Scientist: The target is a RanBP2-type domain-containing protein from Fusarium.

Target sequence: MPKPAPTTTIRDDHKYWKCKQSFVGGRTCNEKNEMSEKQCPSCGSKRDVEDEALDVYMRKIGTLFKTDTTNGTEWWHHGPSPVDPLNDLSAIK

Starting binder: SILERLLALRGMNHEERRETLFDVQFEINSRVATMRGHIRQMLIVTLTNFGASKAEIQRALDRNDEIFDAIGDSINRIFDILREVVLSQ

In silico complex, binder last:
């Protein structure tokens, strides 16, 4: 059961996020944004539950689990790092 | 269903209970996030049709976000309590 607990720590490979804002009719935004952008410039939605953590190659590495407005923090559930065998520097350690 | 998953907790071990409670919390939070998005869409369409400025629309969206943030905080606190009680068994 390799499902780590949600964390506020932003992993080094967590560079982008994908907006998963749902619209009436079932469409999803799917815009990819830099982590410094807390609101999606395409649809205006604040980063929220179900939004995806992405690495530099735009591969999904996690999901936003919950937000805590008291501290302005986001809790992410990161999955296994999708390490490319050719660029497997983190696994060498 | 969510209710069926919660009723099944008694037959689960500690790790299954923990994972189930996190999964249910995520499902509920996801439904809340969907509702936030639908209401945001409604606000944009309605206020635009009534000639509101972009600034006025943004203020309405910020207020809606504040309300849904508080709902999410309450749900998270409820699940903190549920985990404390359920996982102490």
């Amino acid at each position: 059961m390799p499902k780590p607990a949600p964390t506020t720590t932003i992993r080094d490979d967590h560079k982008y996020w994908k907006c998963k804002q749902s619209f009436v009719g079932g469409r999803t935004c799917n815009e990819k944004n830099e982590m410094s952008e807390k609101q999606c410039p395409s649809c205006g939605s604040k980063r929220d539950v179900e939004d995806e953590a992405l690495d530099v190659y735009m591969r999904k590495i996690g999901t936003l689990f919950k937000t805590d407005t008291t501290n302005g923090t986001e809790w992410w559930h990161h999955g296994p790092s999708p390490v490319d065998p050719l660029n497997d520097l983190s696994a060498i350690k | 269903s969510i209710l069926e998953r919660l009723l099944a907790l008694r037959g689960m071990n500690h790790e299954e209970r923990r994972e189930t409670l996190f999964d249910v919390q995520f499902e509920i939070n996801s439904r809340v996030a969907t509702m936030r998005g639908h209401i945001r869409q409604m606000l944009i369409v309605t206020l635009t049709n009534f000639g509101a400025s972009k600034a006025e629309i943004q203020r309405a969206l910020d207020r809606n976000d504040e309300i849904f943030d508080a709902i999410g905080d309450s749900i998270n606190r409820i699940f903190d309590i549920l985990r404390e009680v359920v996982l102490s068994q």

Every structure and every gain, loss or unchanged result here is computed rather than measured.

What does Q25W+Q41Y do in the binder's second helix?

Colleague: It is predicted to destabilize the complex, so the starting binder remains the baseline. Binder Q25 rests against target F65, while binder Q41 lies against target F23 and V24 and hydrogen-bonds to the V24 backbone. The aromatics may fit these sites poorly, but the design cannot be placed reliably enough to tell.

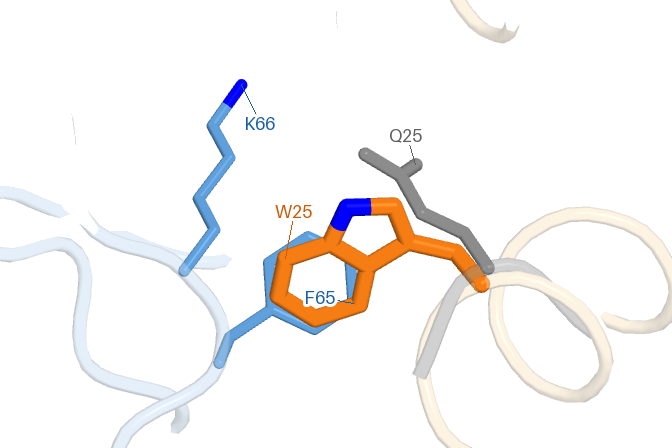
Q25W overlaid on the earlier pose near target F65 and K66, with the old side chain gray, the new one orange and target residues blue. These views use one predicted model apiece and draw its polar contacts as dashes; the description keeps to bonds found in a majority of the models.

Scientist: And Q58R+D80P, in helix 3?

Colleague: This pair is also predicted to destabilize the complex. Binder Q58 has no lasting target contact, and D80 only grazes target K66. The new binding geometry is uncertain, though proline, lacking a backbone NH, could disrupt the helix.

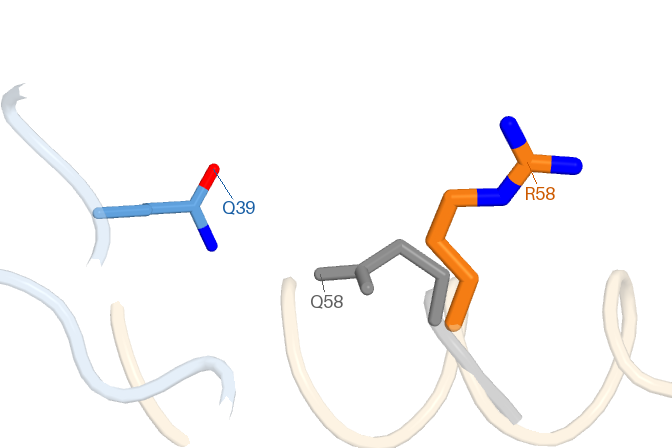
Q58R superimposed on the earlier pose, with target Q39.

Scientist: What about R5Q+A33R, in helices 1 and 2?

Colleague: That design is predicted to stabilize the complex greatly and becomes the baseline. Binder A33 hardly reaches the target, whereas R33 forms a salt bridge with target D51, hydrogen-bonds to S45 and the backbone of D48 and V49, and lies against both. Arginine's length and positive charge seem suited to this oxygen-rich patch. Binder position 5 makes no steady contact either way, so R33 is the likelier cause, though the pairing leaves that unproven.

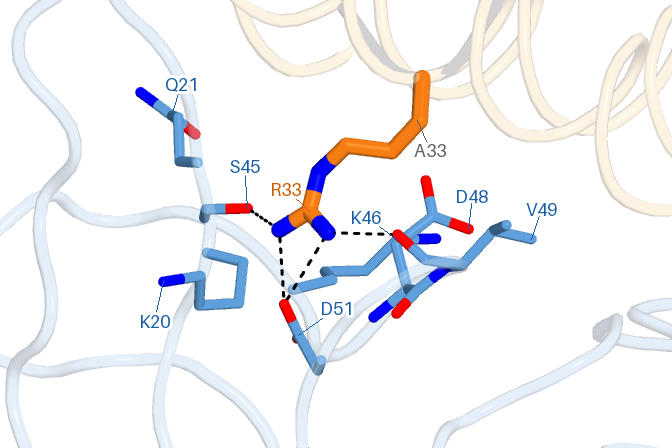
A33R among target S45, D48, V49 and D51.

Scientist: How does adding E19W+D65A compare?

Colleague: Predicted stability is about the same, so neither is kept. In helix 2, binder W19 retains E19's hydrogen bond to the target K3 backbone and adds packing against K3, P4 and A5. In helix 3, binder A65 loses a glancing contact with target K46. The extra packing brings no evident net benefit.

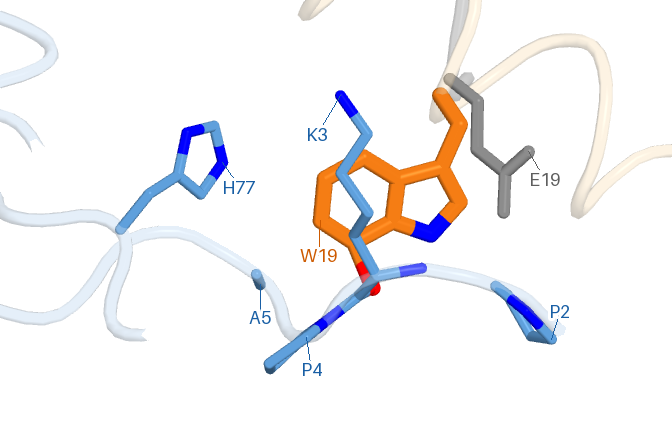
E19W beside target K3, P4 and A5.

Scientist: What happens with R33E+H38Y, both in helix 2?

Colleague: The complex is predicted to be strongly destabilized. In the baseline, binder H38 sits against target F23 and V24 and bonds to the F23 backbone. No dependable arrangement emerges for the new design. Glutamate at binder position 33 would plausibly repel target D48 and D51, but the tyrosine may contribute too.

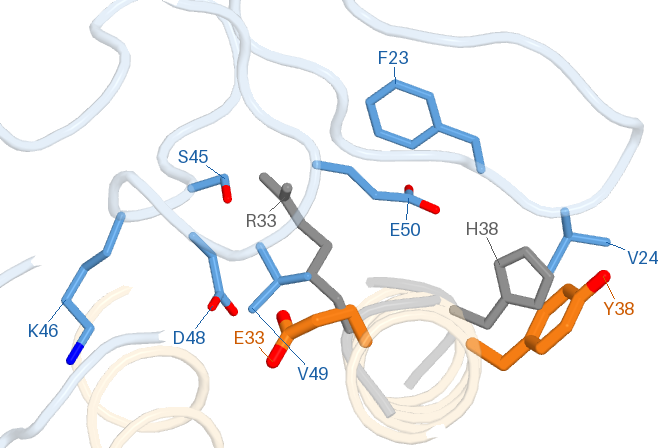
R33E+H38Y overlaid on the earlier pose, with target F23, V24, D48 and V49.

Scientist: And E19K+R33M?

Colleague: Again, a large destabilization is predicted. Methionine is long but cannot reproduce R33's salt bridge or side-chain hydrogen bonds. Binder K19 would also put positive charge near target K3, whose backbone E19 contacts. Both explanations are inferences, since the binder's placement is unresolved.

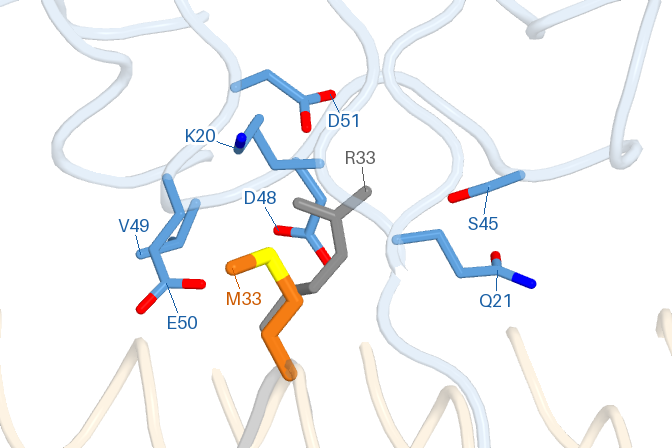
R33M set on the earlier pose, near target S45, D48 and D51.

Scientist: What does N29F do alone?

Colleague: It is predicted to destabilize the complex severely. Binder N29, in helix 2, touches target V49, and phenylalanine touches both V49 and K66. Elsewhere, binder N76 gains a hydrogen bond to target K66, but binder R40, D69 and D73 lose polar links to target G44, K46 and T69, respectively. The bulky ring may shift how the helices sit.

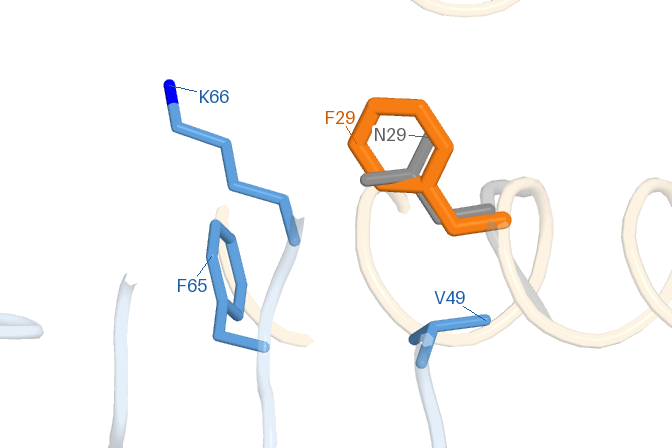
N29F with target V49, F65 and K66.

Scientist: How about D23W, in the same helix?

Colleague: That substitution is predicted to destabilize the complex. Binder D23 forms a salt bridge with target K3, while tryptophan finds no steady partner. Losing the charge pair is the likely cost.

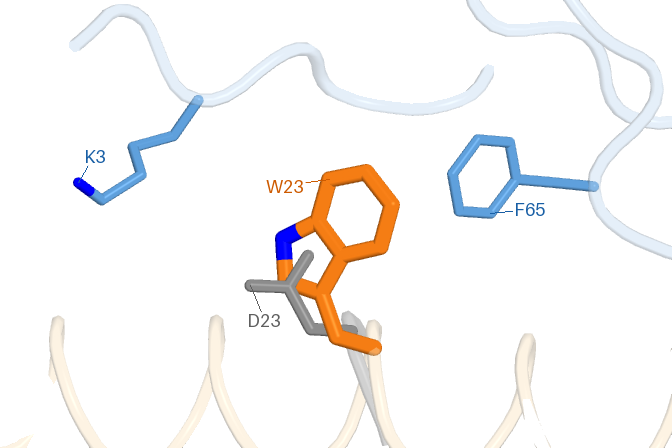
D23W with target K3 and F65.

Scientist: What comes of S30K+Q41K?

Colleague: Together they are predicted to destabilize the complex greatly. In helix 2, binder K30 still touches target E50 but loses serine's hydrogen bond, and no salt bridge replaces it. Binder K41 gives up glutamine's contacts with target F23 and V24, and binder R33, H38 and R40 also lose contacts. Hydrogen-bond geometry may matter more here than added positive charge.

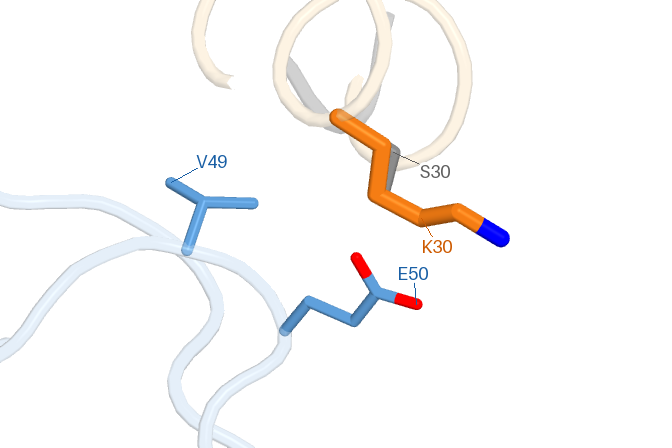
S30K next to target V49 and E50.

Scientist: And E19I by itself?

Colleague: It leaves predicted stability essentially unchanged and is not adopted. Isoleucine trades the hydrogen bond to the target K3 backbone for packing against K3. Binder R40 also loses its bond to the target G44 backbone, suggesting that link is dispensable.

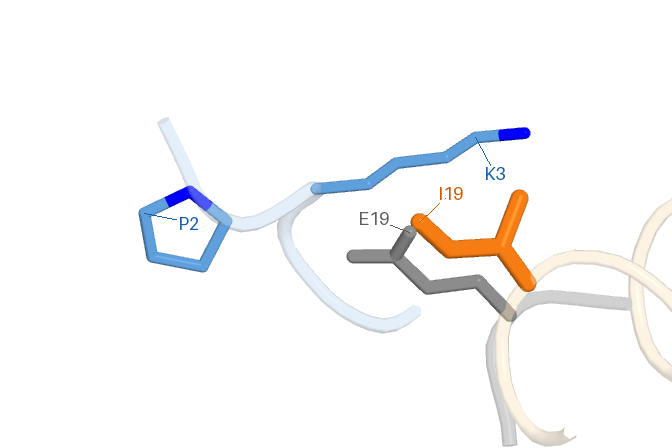
E19I beside target P2 and K3.

Scientist: What is the effect of R33A+N76D?

Colleague: The prediction is a strongly destabilized complex. Alanine cannot sustain the arginine's network. Binder N76, in helix 3, lies against target K66 and bonds to the T67 backbone, and aspartate lacks its amide donor. Either loss could matter, and there is no trustworthy model of the new contacts.

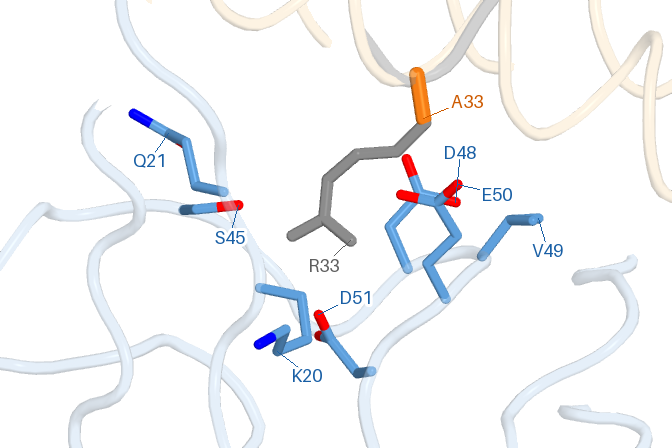
R33A superimposed on the earlier pose, with target S45, D48, V49 and D51.

Scientist: What about Q25E?

Colleague: It is predicted to stabilize the complex and joins R5Q+A33R in the baseline. Binder E25 keeps glutamine's packing against target F65 and adds a salt bridge with K66. A similar shape with a complementary charge probably explains the gain, even though binder D69 loses its salt bridge with target K46.

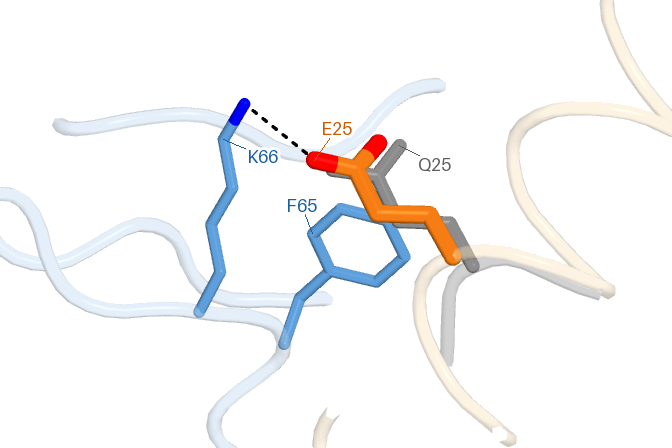
Q25E alongside target F65 and K66.

Scientist: And S88N, at the end of helix 3?

Colleague: The predicted effect is neutral, so the baseline keeps serine. Neither side chain engages the target consistently, which fits that result.

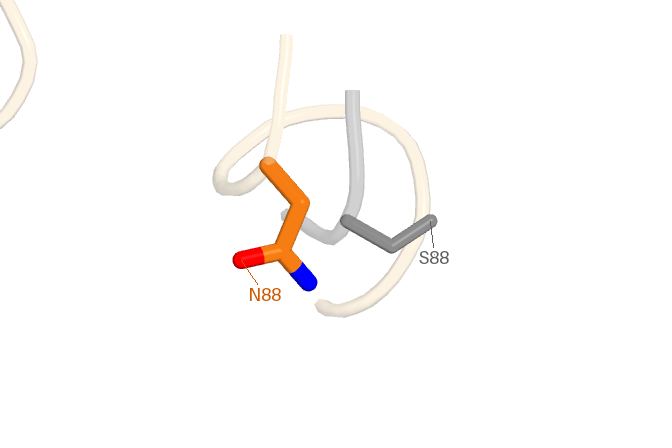
S88N, with no target residue near enough to draw.

Scientist: How does R33Y+D69E fare?

Colleague: It is predicted to destabilize the complex sharply. Tyrosine lacks the charge that binder R33 offers target D51, while binder D69, in helix 3, only brushes target T69 in this baseline. That makes losing arginine the likelier cause, although the substitutions come together and their contacts cannot be assigned.

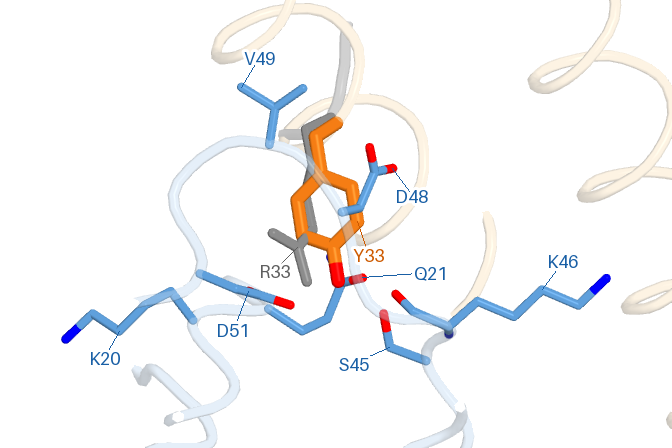
R33Y overlaid on the earlier pose, near target S45, D48 and D51.

Scientist: What does F26T+D73P do?

Colleague: A large destabilization of the complex is predicted. Binder F26, in helix 2, nestles against target V49, E50, T63 and F65, whereas threonine merely skims F65. In helix 3, proline removes binder D73's hydrogen bond to the target T69 backbone and may distort the helix. Any relief from removing a negative charge near target D68 appears insufficient.

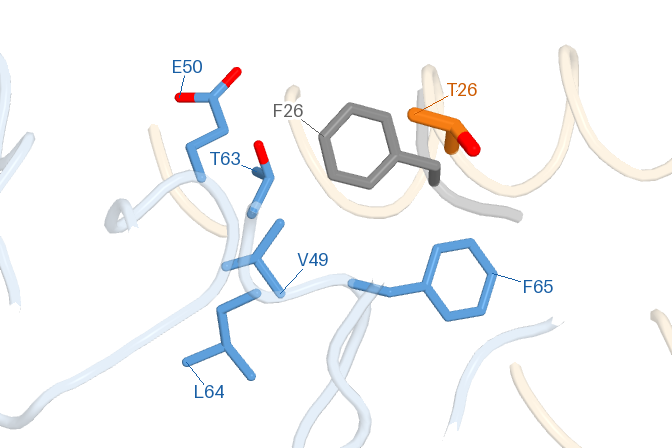
F26T among target V49, E50, T63 and F65.

Scientist: And F26S+D69Q?

Colleague: This design is predicted to destabilize the complex, though less drastically. Binder S26 retains packing only with target F65. Binder Q69 settles against target T69, and binder N29 and R36 gain contacts, apparently without making up for the ring. Since both small replacements at position 26 lose packing, the previous design's larger penalty may reflect its proline.

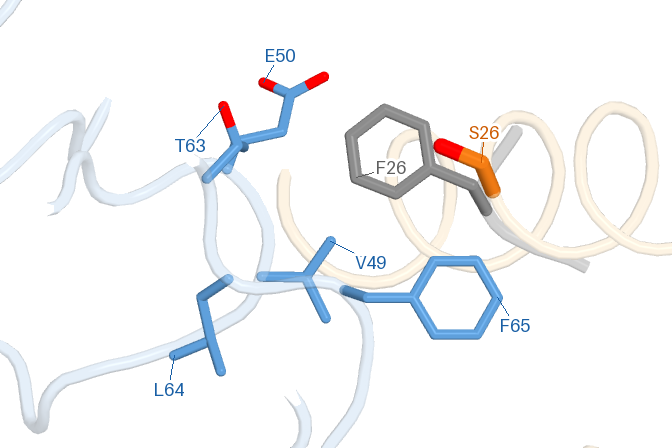
F26S with target V49, E50, T63 and F65.

Scientist: What happens with E19I+F68A?

Colleague: The pair is predicted to stabilize the complex, and both are carried forward. Binder I19 packs against target K3, where E19 only grazed P2 and K3. Binder position 68, in helix 3, has no steady target contact before or after. New hydrogen bonds link binder N29 to the target F65 backbone, and binder R36 to target S45 and the K46 backbone. E19I was neutral on an earlier baseline, so F68A may help the helices settle, but the contacts do not establish its role.

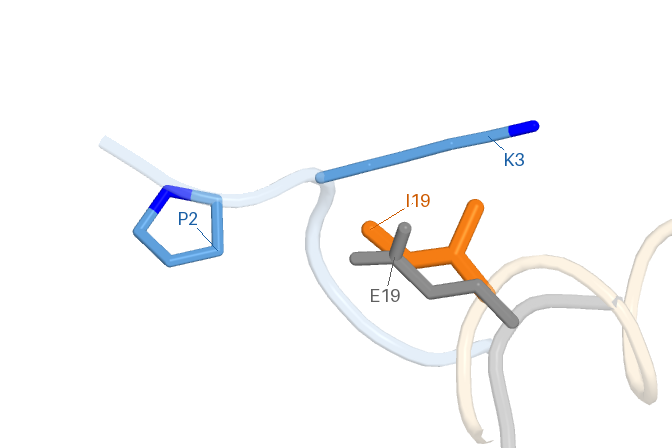
E19I near target P2 and K3.

Scientist: Which design is best overall?

Colleague: The one carrying R5Q+E19I+Q25E+A33R+F68A, which is predicted to form a far more stable complex than the starting binder.

Its sequence: SILEQLLALRGMNHEERRITLFDVEFEINSRVRTMRGHIRQMLIVTLTNFGASKAEIQRALDRNDEIADAIGDSINRIFDILREVVLSQ

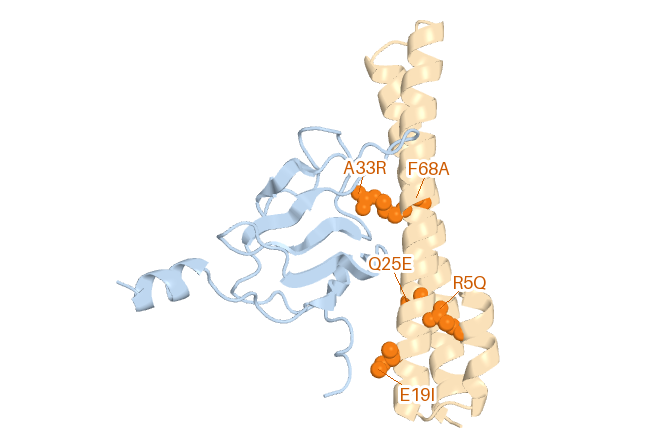
The whole final complex, with the target pale blue, the binder pale orange and side chains that differ from the start as orange spheres.

Scientist: What does this target want from a binder?

Colleague: The predictions favor an interface carried mainly by helix 2, with charges matched locally: binder R33 facing target D48 and D51, binder E25 paired with target K66, and binder D23 with target K3. They also favor aromatic packing from binder F26 against target V49, T63 and F65, with compact polar residues at binder positions 29 and 30.

Binder H38 and Q41 cover the target's F23 and V24 loop, while binder D73 and N76 supply hydrogen bonds from helix 3. The evidence for these, as for positions 26, 30 and 33, comes from paired substitutions. Binder position 19 tolerates hydrophobic residues, and isoleucine there is favored together with alanine at 68.

The predictions argue against replacing R33, shrinking F26, placing bulky aromatics at 23 or 29, combining lysines at 30 and 41, and probably putting proline within helix 3.